# A helical minibinder against a bacterial bifunctional nuclease family protein

The starting design is a helical minibinder of 84 residues that lays its first helix across a bacterial protein of the bifunctional nuclease family. All structures and binding outcomes here are computed, not measured.

Target sequence: MVIEFKPRKVALDPVTQSPIVLLVDLQDKKMIPIWLGHAEANAIFVAMEHIQAPRPMTHDLMKNTLGELGAKLLRIEINDLRDRTYYATMYLKHRKTVIGIDSRPSDAIALALRCAAPIYVTEDVLAKTTVVDLTQEIEEGDRLLEILKSLEPDDFGKYKM

Starting design: QSREEHDKQAVKYHLPMLKFQKEMKWDPKEAGLEALQDMENELSEEALKTPEFLEFKRVAYEAEVMEDYDKLIEATEKQLELYQ

The predicted pose of the binder on its target:
Amino acid sequence: MVIEFKPRKVALDPVTQSPIVLLVDLQDKKMIPIWLGHAEANAIFVAMEHIQAPRPMTHDLMKNTLGELGAKLLRIEINDLRDRTYYATMYLKHRKTVIGIDSRPSDAIALALRCAAPIYVTEDVLAKTTVVDLTQEIEEGDRLLEILKSLEPDDFGKYKM
Amino acid sequence: QSREEHDKQAVKYHLPMLKFQKEMKWDPKEAGLEALQDMENELSEEALKTPEFLEFKRVAYEAEVMEDYDKLIEATEKQLELYQ
């Protein structure tokens, strides 16, 4: 039903000029791209690189607030894809209750990284999105460009997708 | 944490961020002005009066093209030299 993924890299999609986060499963077999806005890309990059701001940023503040209220982020799930929009749910535990909260995948990922919470993708979403097979032999230095080519239909000569 | 250490961290944060934003081809004017605002919110009055900060501020206001990222990054590095 769900497969665990982790963010591997934030890269620039050369066709759309939008940042993407590349999520890879734990066996390094499958990769999916999630397109981001600039602010969301910053938040994810900061967390992945362990860059410490002088003051808590929005997602740091969210983590601190949850901690002070006695809530724990259990996991996030990227669990729907409708009209080219990904949806996520953050699952929080507070006392004996589990609460599901709707979230943009970008905010859920940024918070999950800070909280060290697992990131899941449902099989339903995987069936609806492009999945890159990482079991092919790919040189490390060229992998991003080749992966991005496989995610965009530039092989068809069309840029209006 | 000492005032000097806080000033150093307030500048140091922006070096990897400006490099990342350059890679993502963000508008250098927007990136520079955002960094400037963050620095103005966090730096001590002493740090805000340094020639190195004032040069960063000038570069941020004048940034227009992708090549201006190199000036923003250099000006950030010059500020960091104050705290070695």
């Amino acid at each position: 039903m769900v497969i665990e993924f982790k963010p591997r890299k934030v890269a620039l999609d050369p066709v759309t000029q939008s940042p993407i986060v590349l999520l890879v499963d734990l066996q390094d077999k499958k990769m999916i791209p999630i397109w981001l806005g600039h602010a969301e890309a910053n938040a994810i990059f900061v967390a992945m690189e362990h860059i410490q701001a002088p003051r808590p940023m929005t997602h740091d503040l969210m983590k601190n607030t949850l901690g002070e209220l006695g809530a724990k982020l259990l996991r996030i799930e990227i669990n729907d894809l409708r009209d080219r929009t990904y949806y996520a749910t953050m699952y929080l535990k507070h006392r004996k209750t589990v609460i599901g909260i709707d979230s943009r995948p970008s905010d859920a990922i940024a918070l999950a990284l800070r909280c060290a919470a697992p990131i899941y993708v449902t099989e339903d979403v995987l069936a609806k999105t492009t999945v890159v097979d990482l079991t092919q032999e790919i040189e490390e230095g060229d992998r991003l460009l080749e992966i991005l080519k496989s995610l965009e239909p530039d092989d068809f000569g069309k840029y209006k997708m | 944490q000492s005032r000097e250490e806080h000033d150093k961290q307030a500048v140091k944060y922006h070096l990897p961020m400006l490099k990342f934003q350059k890679e993502m081809k963000w508008d250098p004017k927007e990136a520079g002005l955002e960094a400037l605002q963050d620095m103005e919110n966090e730096l001590s009055e002493e740090a805000l009066k340094t020639p190195e900060f004032l040069e960063f501020k000038r570069v941020a206001y004048e940034a227009e093209v992708m090549e201006d990222y190199d000036k923003l990054i250099e000006a950030t590095e010059k500020q960091l030299e104050l705290y070695q």

At one end of that helix, binder Gln9 and Tyr13 meet the target loop from Ile51 to Pro54. Further along, Met17 and Phe20 lie against the target helix carrying Asn42 and Phe45, and Met24 reaches the strand from Val10 to Leu12. Beyond the helix, binder Trp26 touches target His38, while Glu42 in the second helix pairs with target Arg55. Each substitution is made in the binder and compared with the working design, the best so far.

## Phe20His and Glu42Ser

This pair is predicted to be severely damaging. Phe20 rests against target Val10, Ala41, Asn42 and Phe45. The more polar histidine hydrogen-bonds to Asn42 but loses Val10 and Ala41, while serine gives up the salt bridge to target Arg55. Either loss could contribute.

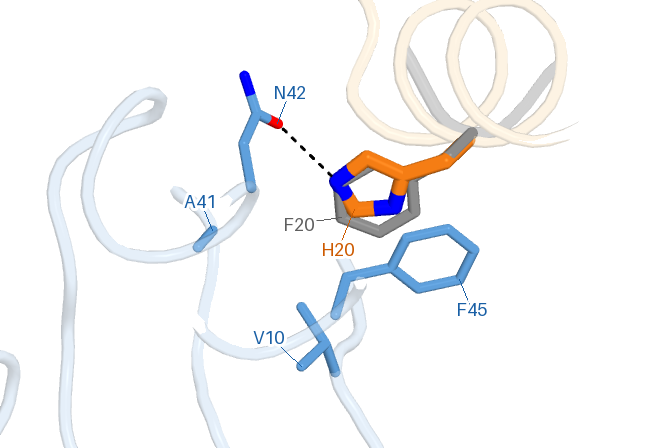
Phe20His beside target Val10, Ala41, Asn42 and Phe45, with the old side chain gray, the new one orange and target residues blue. Here and below, any dashes link polar atoms that lie close in one sampled model; the discussion ignores those that don't recur across predictions.

## Gln21Phe and Lys25Phe

The variant comes out behind in the prediction. Position 21 still only grazes target Asn42, and position 25 still leans on target Leu12. The contacts offer no explanation, though both rings may simply be left exposed to water.

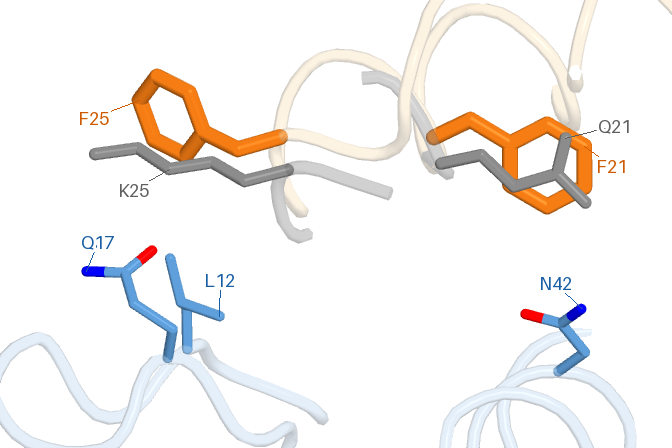
Gln21Phe and Lys25Phe near target Leu12, Gln17 and Asn42.

## Phe20Ile and Lys25Arg

Here the prediction falls far behind, and the binder has no reliable placement. Arginine preserves the charge of loop residue 25, so I suspect the isoleucine, which is hydrophobic but lacks the reach and flat face of Phe20.

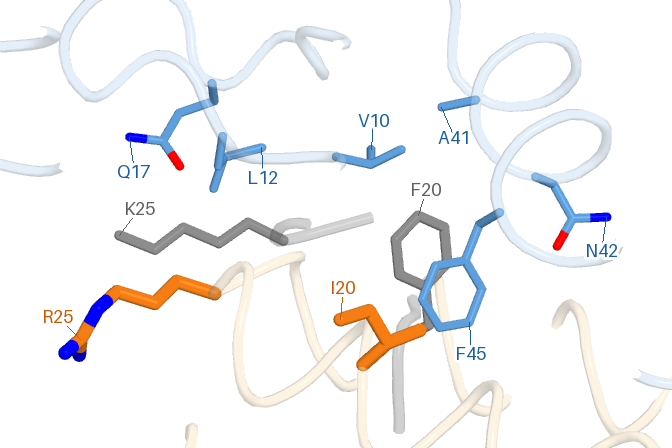
Phe20Ile and Lys25Arg with target Val10, Leu12, Gln17, Ala41, Asn42 and Phe45.

## Tyr13Glu and Phe20Trp

Together these are predicted to be very damaging, leaving the binding mode uncertain. Glutamate puts a charge where Tyr13 covers target Ile51, Ala53 and Pro54, and tryptophan may be too bulky for the Phe20 site. Their effects cannot be separated.

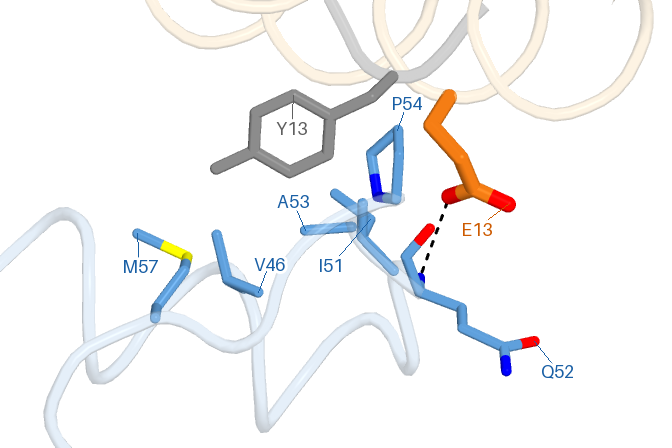
Tyr13Glu facing target Val46, Ile51 to Pro54, and Met57.

## Ala10Lys and Phe20Glu

The variant comes out far behind, with no dependable docking predicted. Binder Ala10 only brushes target Pro54, although lysine could crowd it. The likelier problem is a carboxylate against the nonpolar patch that Phe20 occupies.

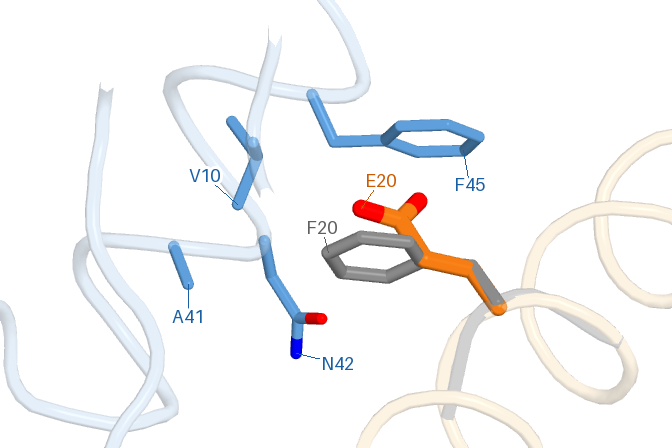
Phe20Glu, laid onto the earlier design's pose, with target Val10, Ala41, Asn42 and Phe45.

## Met17Gln and Phe20Ile

A heavily damaging effect is predicted, and the model cannot place the binder with confidence. Glutamine brings a polar amide to where Met17 touches target Asn42, Phe45 and Val46. Isoleucine at 20 has now fared badly with different partners, which strengthens the suspicion against it.

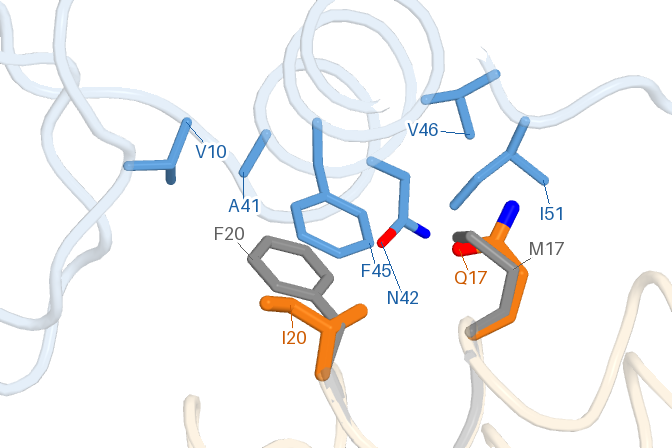
Met17Gln and Phe20Ile, laid onto the earlier design's pose, with target Val10, Ala41, Asn42, Phe45, Val46 and Ile51.

## Tyr13Lys and Glu42Phe

This combination lands well behind in the prediction. Lysine only skims the target loop that Tyr13 covers, and Phe42 trades the Arg55 salt bridge for contact with target Pro54. New hydrogen bonds link the Met24 backbone to target His38 and Lys25 to target Gln17, but binder Pro16, Met17 and Trp26 all lose packing. The helix seems to shift without the tyrosine's support.

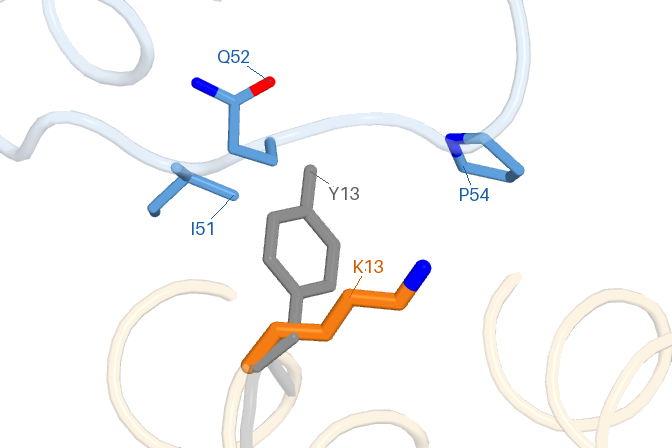
Tyr13Lys with target Ile51, Gln52 and Pro54, the old binder laid onto the new pose.

## Glu23Ala and Glu42Ala

These substitutions are predicted to be tolerated, with no real gain, so the starting design stays. Position 23 hardly meets target Leu12 either way. Ala42 cannot pair with target Arg55, while binder Ala10 settles against Pro54. The salt bridge looks dispensable, which points to Phe20His as the main fault in the first variant.

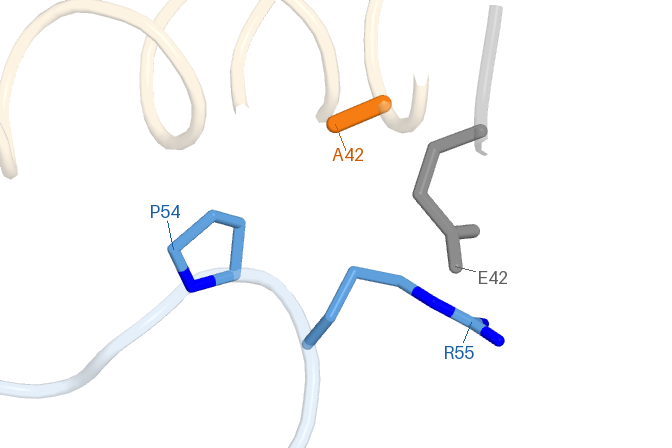
Glu42Ala beside target Pro54 and Arg55.

## Ala10Gly and Trp26Leu

In the prediction, this variant comes out behind. Trp26 hydrogen-bonds to target His38 and lies against both His38 and Asn42, whereas leucine scarcely reaches His38. Glycine changes little near target Pro54 but may loosen the first helix.

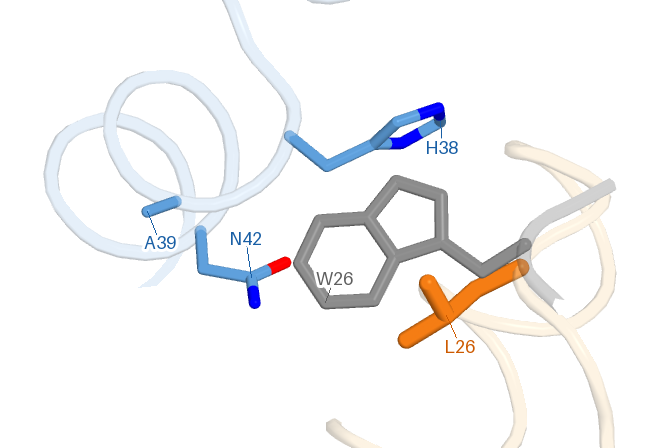
Trp26Leu near target His38, Ala39 and Asn42.

## Trp26Phe

This substitution is predicted to be advantageous and is carried into the working design. Phenylalanine gives up the hydrogen bond to target His38 but stays against that residue and adds target Pro19. Binder Gln21 now hydrogen-bonds to target Asn42. Taken with the leucine variant, this suggests that a well-fitting aromatic ring matters more here than the indole's hydrogen bond.

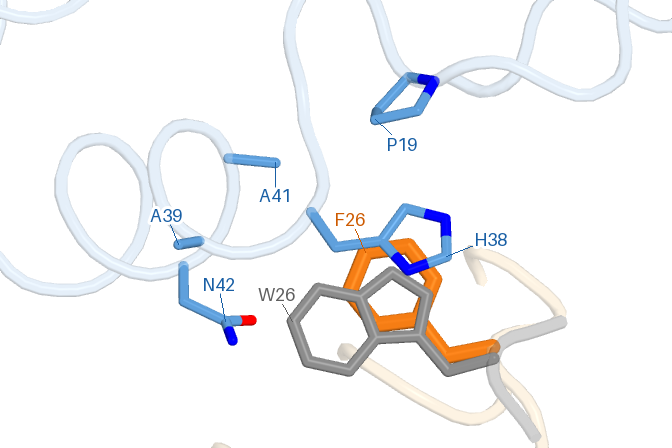
Trp26Phe among target Pro19, His38, Ala39, Ala41 and Asn42.

## Leu18His and Asp38Met

The pair is predicted to be strongly damaging, and no convincing complex emerges. Neither Leu18 in the first helix nor Asp38 in the second has a steady hold on the target, so lost contacts cannot explain this. A disturbance of the binder's own fold is possible.

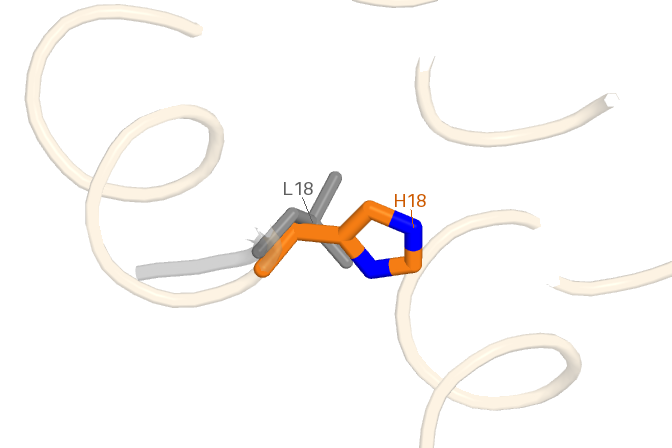
Leu18His, with no target residue close enough to be drawn.

## Phe20Ser

On its own, this substitution comes out far behind in the prediction, with the binder's position unresolved. A small polar serine cannot cover target Val10, Ala41 and Phe45 as the ring does. With no second substitution involved, this is the clearest evidence that Phe20 anchors the modelled interface.

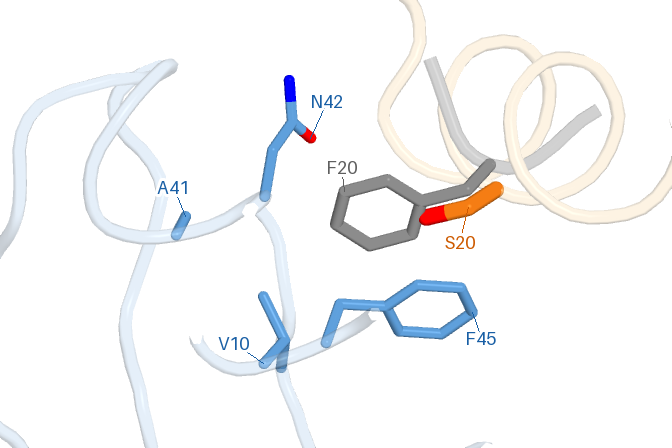
Phe20Ser opposite target Val10, Ala41, Asn42 and Phe45.

## Tyr13His and Phe26Asn

The predicted effect is badly damaging, and no trustworthy arrangement remains. In the working design, Tyr13 spans target Val46, Ile51, Ala53, Pro54 and Met57, while Phe26 meets Pro19 and His38. Both replacements are smaller and more polar, probably weakening both ends of the interface.

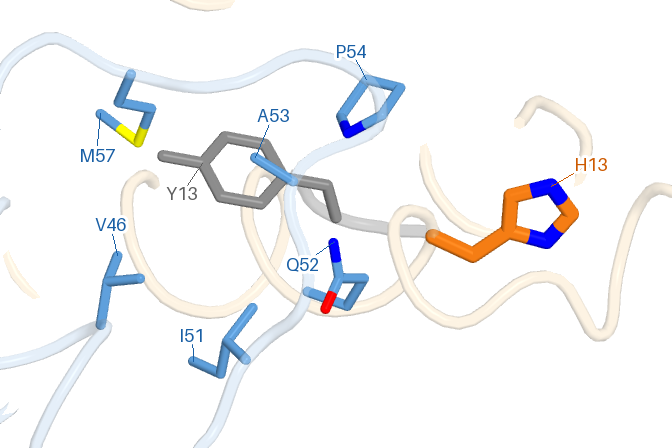
Tyr13His, laid onto the earlier design's pose, with target Val46, Ile51 to Pro54, and Met57.

## Phe20Tyr and Met24Tyr

These tyrosines put the variant far behind in the prediction, without a settled binding mode. One adds a hydroxyl to the nonpolar Phe20 site. The other replaces a flexible methionine lying along target Val10, Ala11 and Leu12 with a rigid ring. Either could crowd the interface.

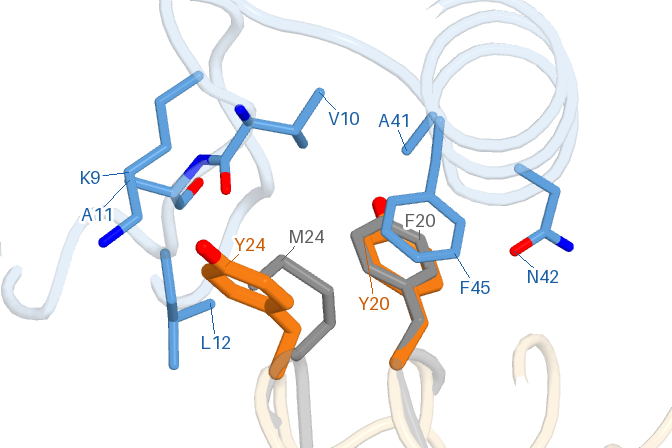
Phe20Tyr and Met24Tyr, laid onto the earlier design's pose, with target Lys9 to Leu12, Ala41, Asn42 and Phe45.

## Asp38Met and Glu74Ala

The variant comes out ahead in the prediction, and both substitutions join the working design. Met38 reaches target Met57, a hydrophobic contact that aspartate does not make, and binder Glu42 gains contact with Pro54. Position 74, in the fifth helix, stays clear of the target. The methionine is the plausible contributor, though it is not tested alone. The result also implicates Leu18His in the earlier pairing with Asp38Met.

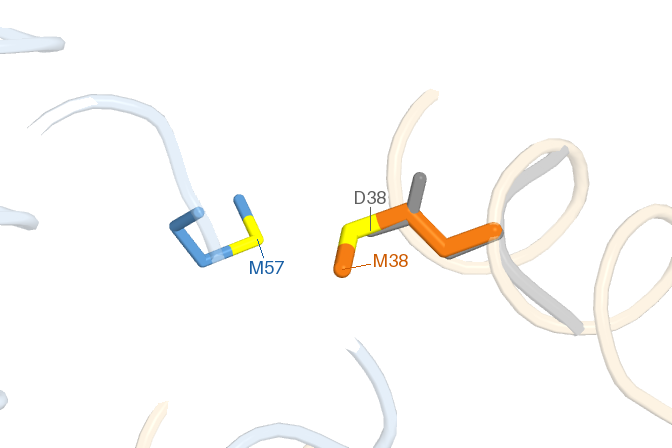
Asp38Met beside target Met57.

## Gln9Ile and Met17Leu

This pair is predicted to be advantageous, and both are kept. Ile9 exchanges a hydrogen bond to the target Gln52 backbone for packing against Gln52, and retains Pro54. Leu17 keeps target Asn42 but loses Phe45 and Val46, and the binder's Glu42 no longer forms its salt bridge. The contacts do not readily explain the gain, though nonpolar packing at position 9 or leucine's lower flexibility might help.

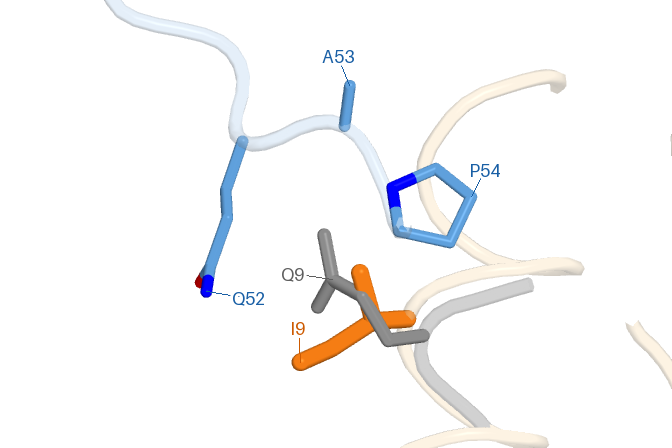
Gln9Ile against target Gln52, Ala53 and Pro54.

## The final design

The best design carries Gln9Ile, Met17Leu, Trp26Phe, Asp38Met and Glu74Ala. It comes out far ahead of the start in the prediction, with a confidently modelled interface.

Final design: QSREEHDKIAVKYHLPLLKFQKEMKFDPKEAGLEALQMMENELSEEALKTPEFLEFKRVAYEAEVMEDYDKLIAATEKQLELYQ

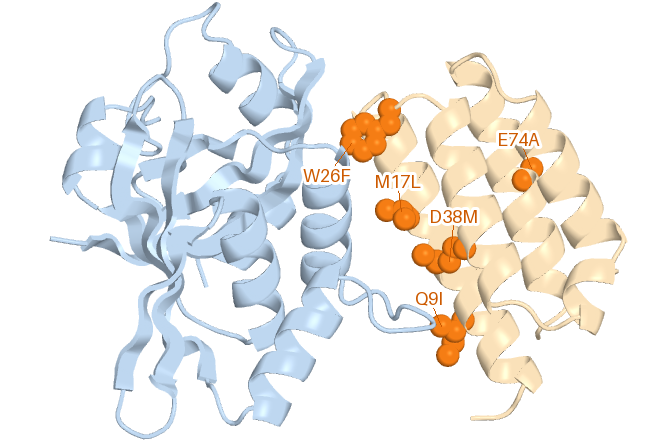
The whole final complex, with the target pale blue, the binder pale orange and side chains that differ from the start as orange spheres.

## What this target wants from a binder

The predictions favor a helix with a largely nonpolar face, anchored by Phe20 against target Val10, Ala41 and Phe45. Every variant that replaces this ring falls far behind, although only serine is tested alone. Tyr13 appears to be a second anchor on the target's Ile51 to Pro54 loop, where variants with charged or smaller polar residues fare poorly.

Around these anchors, the predictions favor phenylalanine at 26 against target Pro19 and His38, and methionine at 24 along the target strand. The best design also has aliphatic residues at 9 and 17 and a methionine at 38 reaching target Pro54 and Met57, each introduced as part of a pair.

Polar contacts seem secondary: binder Gln21 hydrogen-bonds to target Asn42, but the Arg55 salt bridge can go. The predictions argue against polar residues at the aromatic positions and, more tentatively, against phenylalanines at 21 and 25 or histidine in place of Leu18.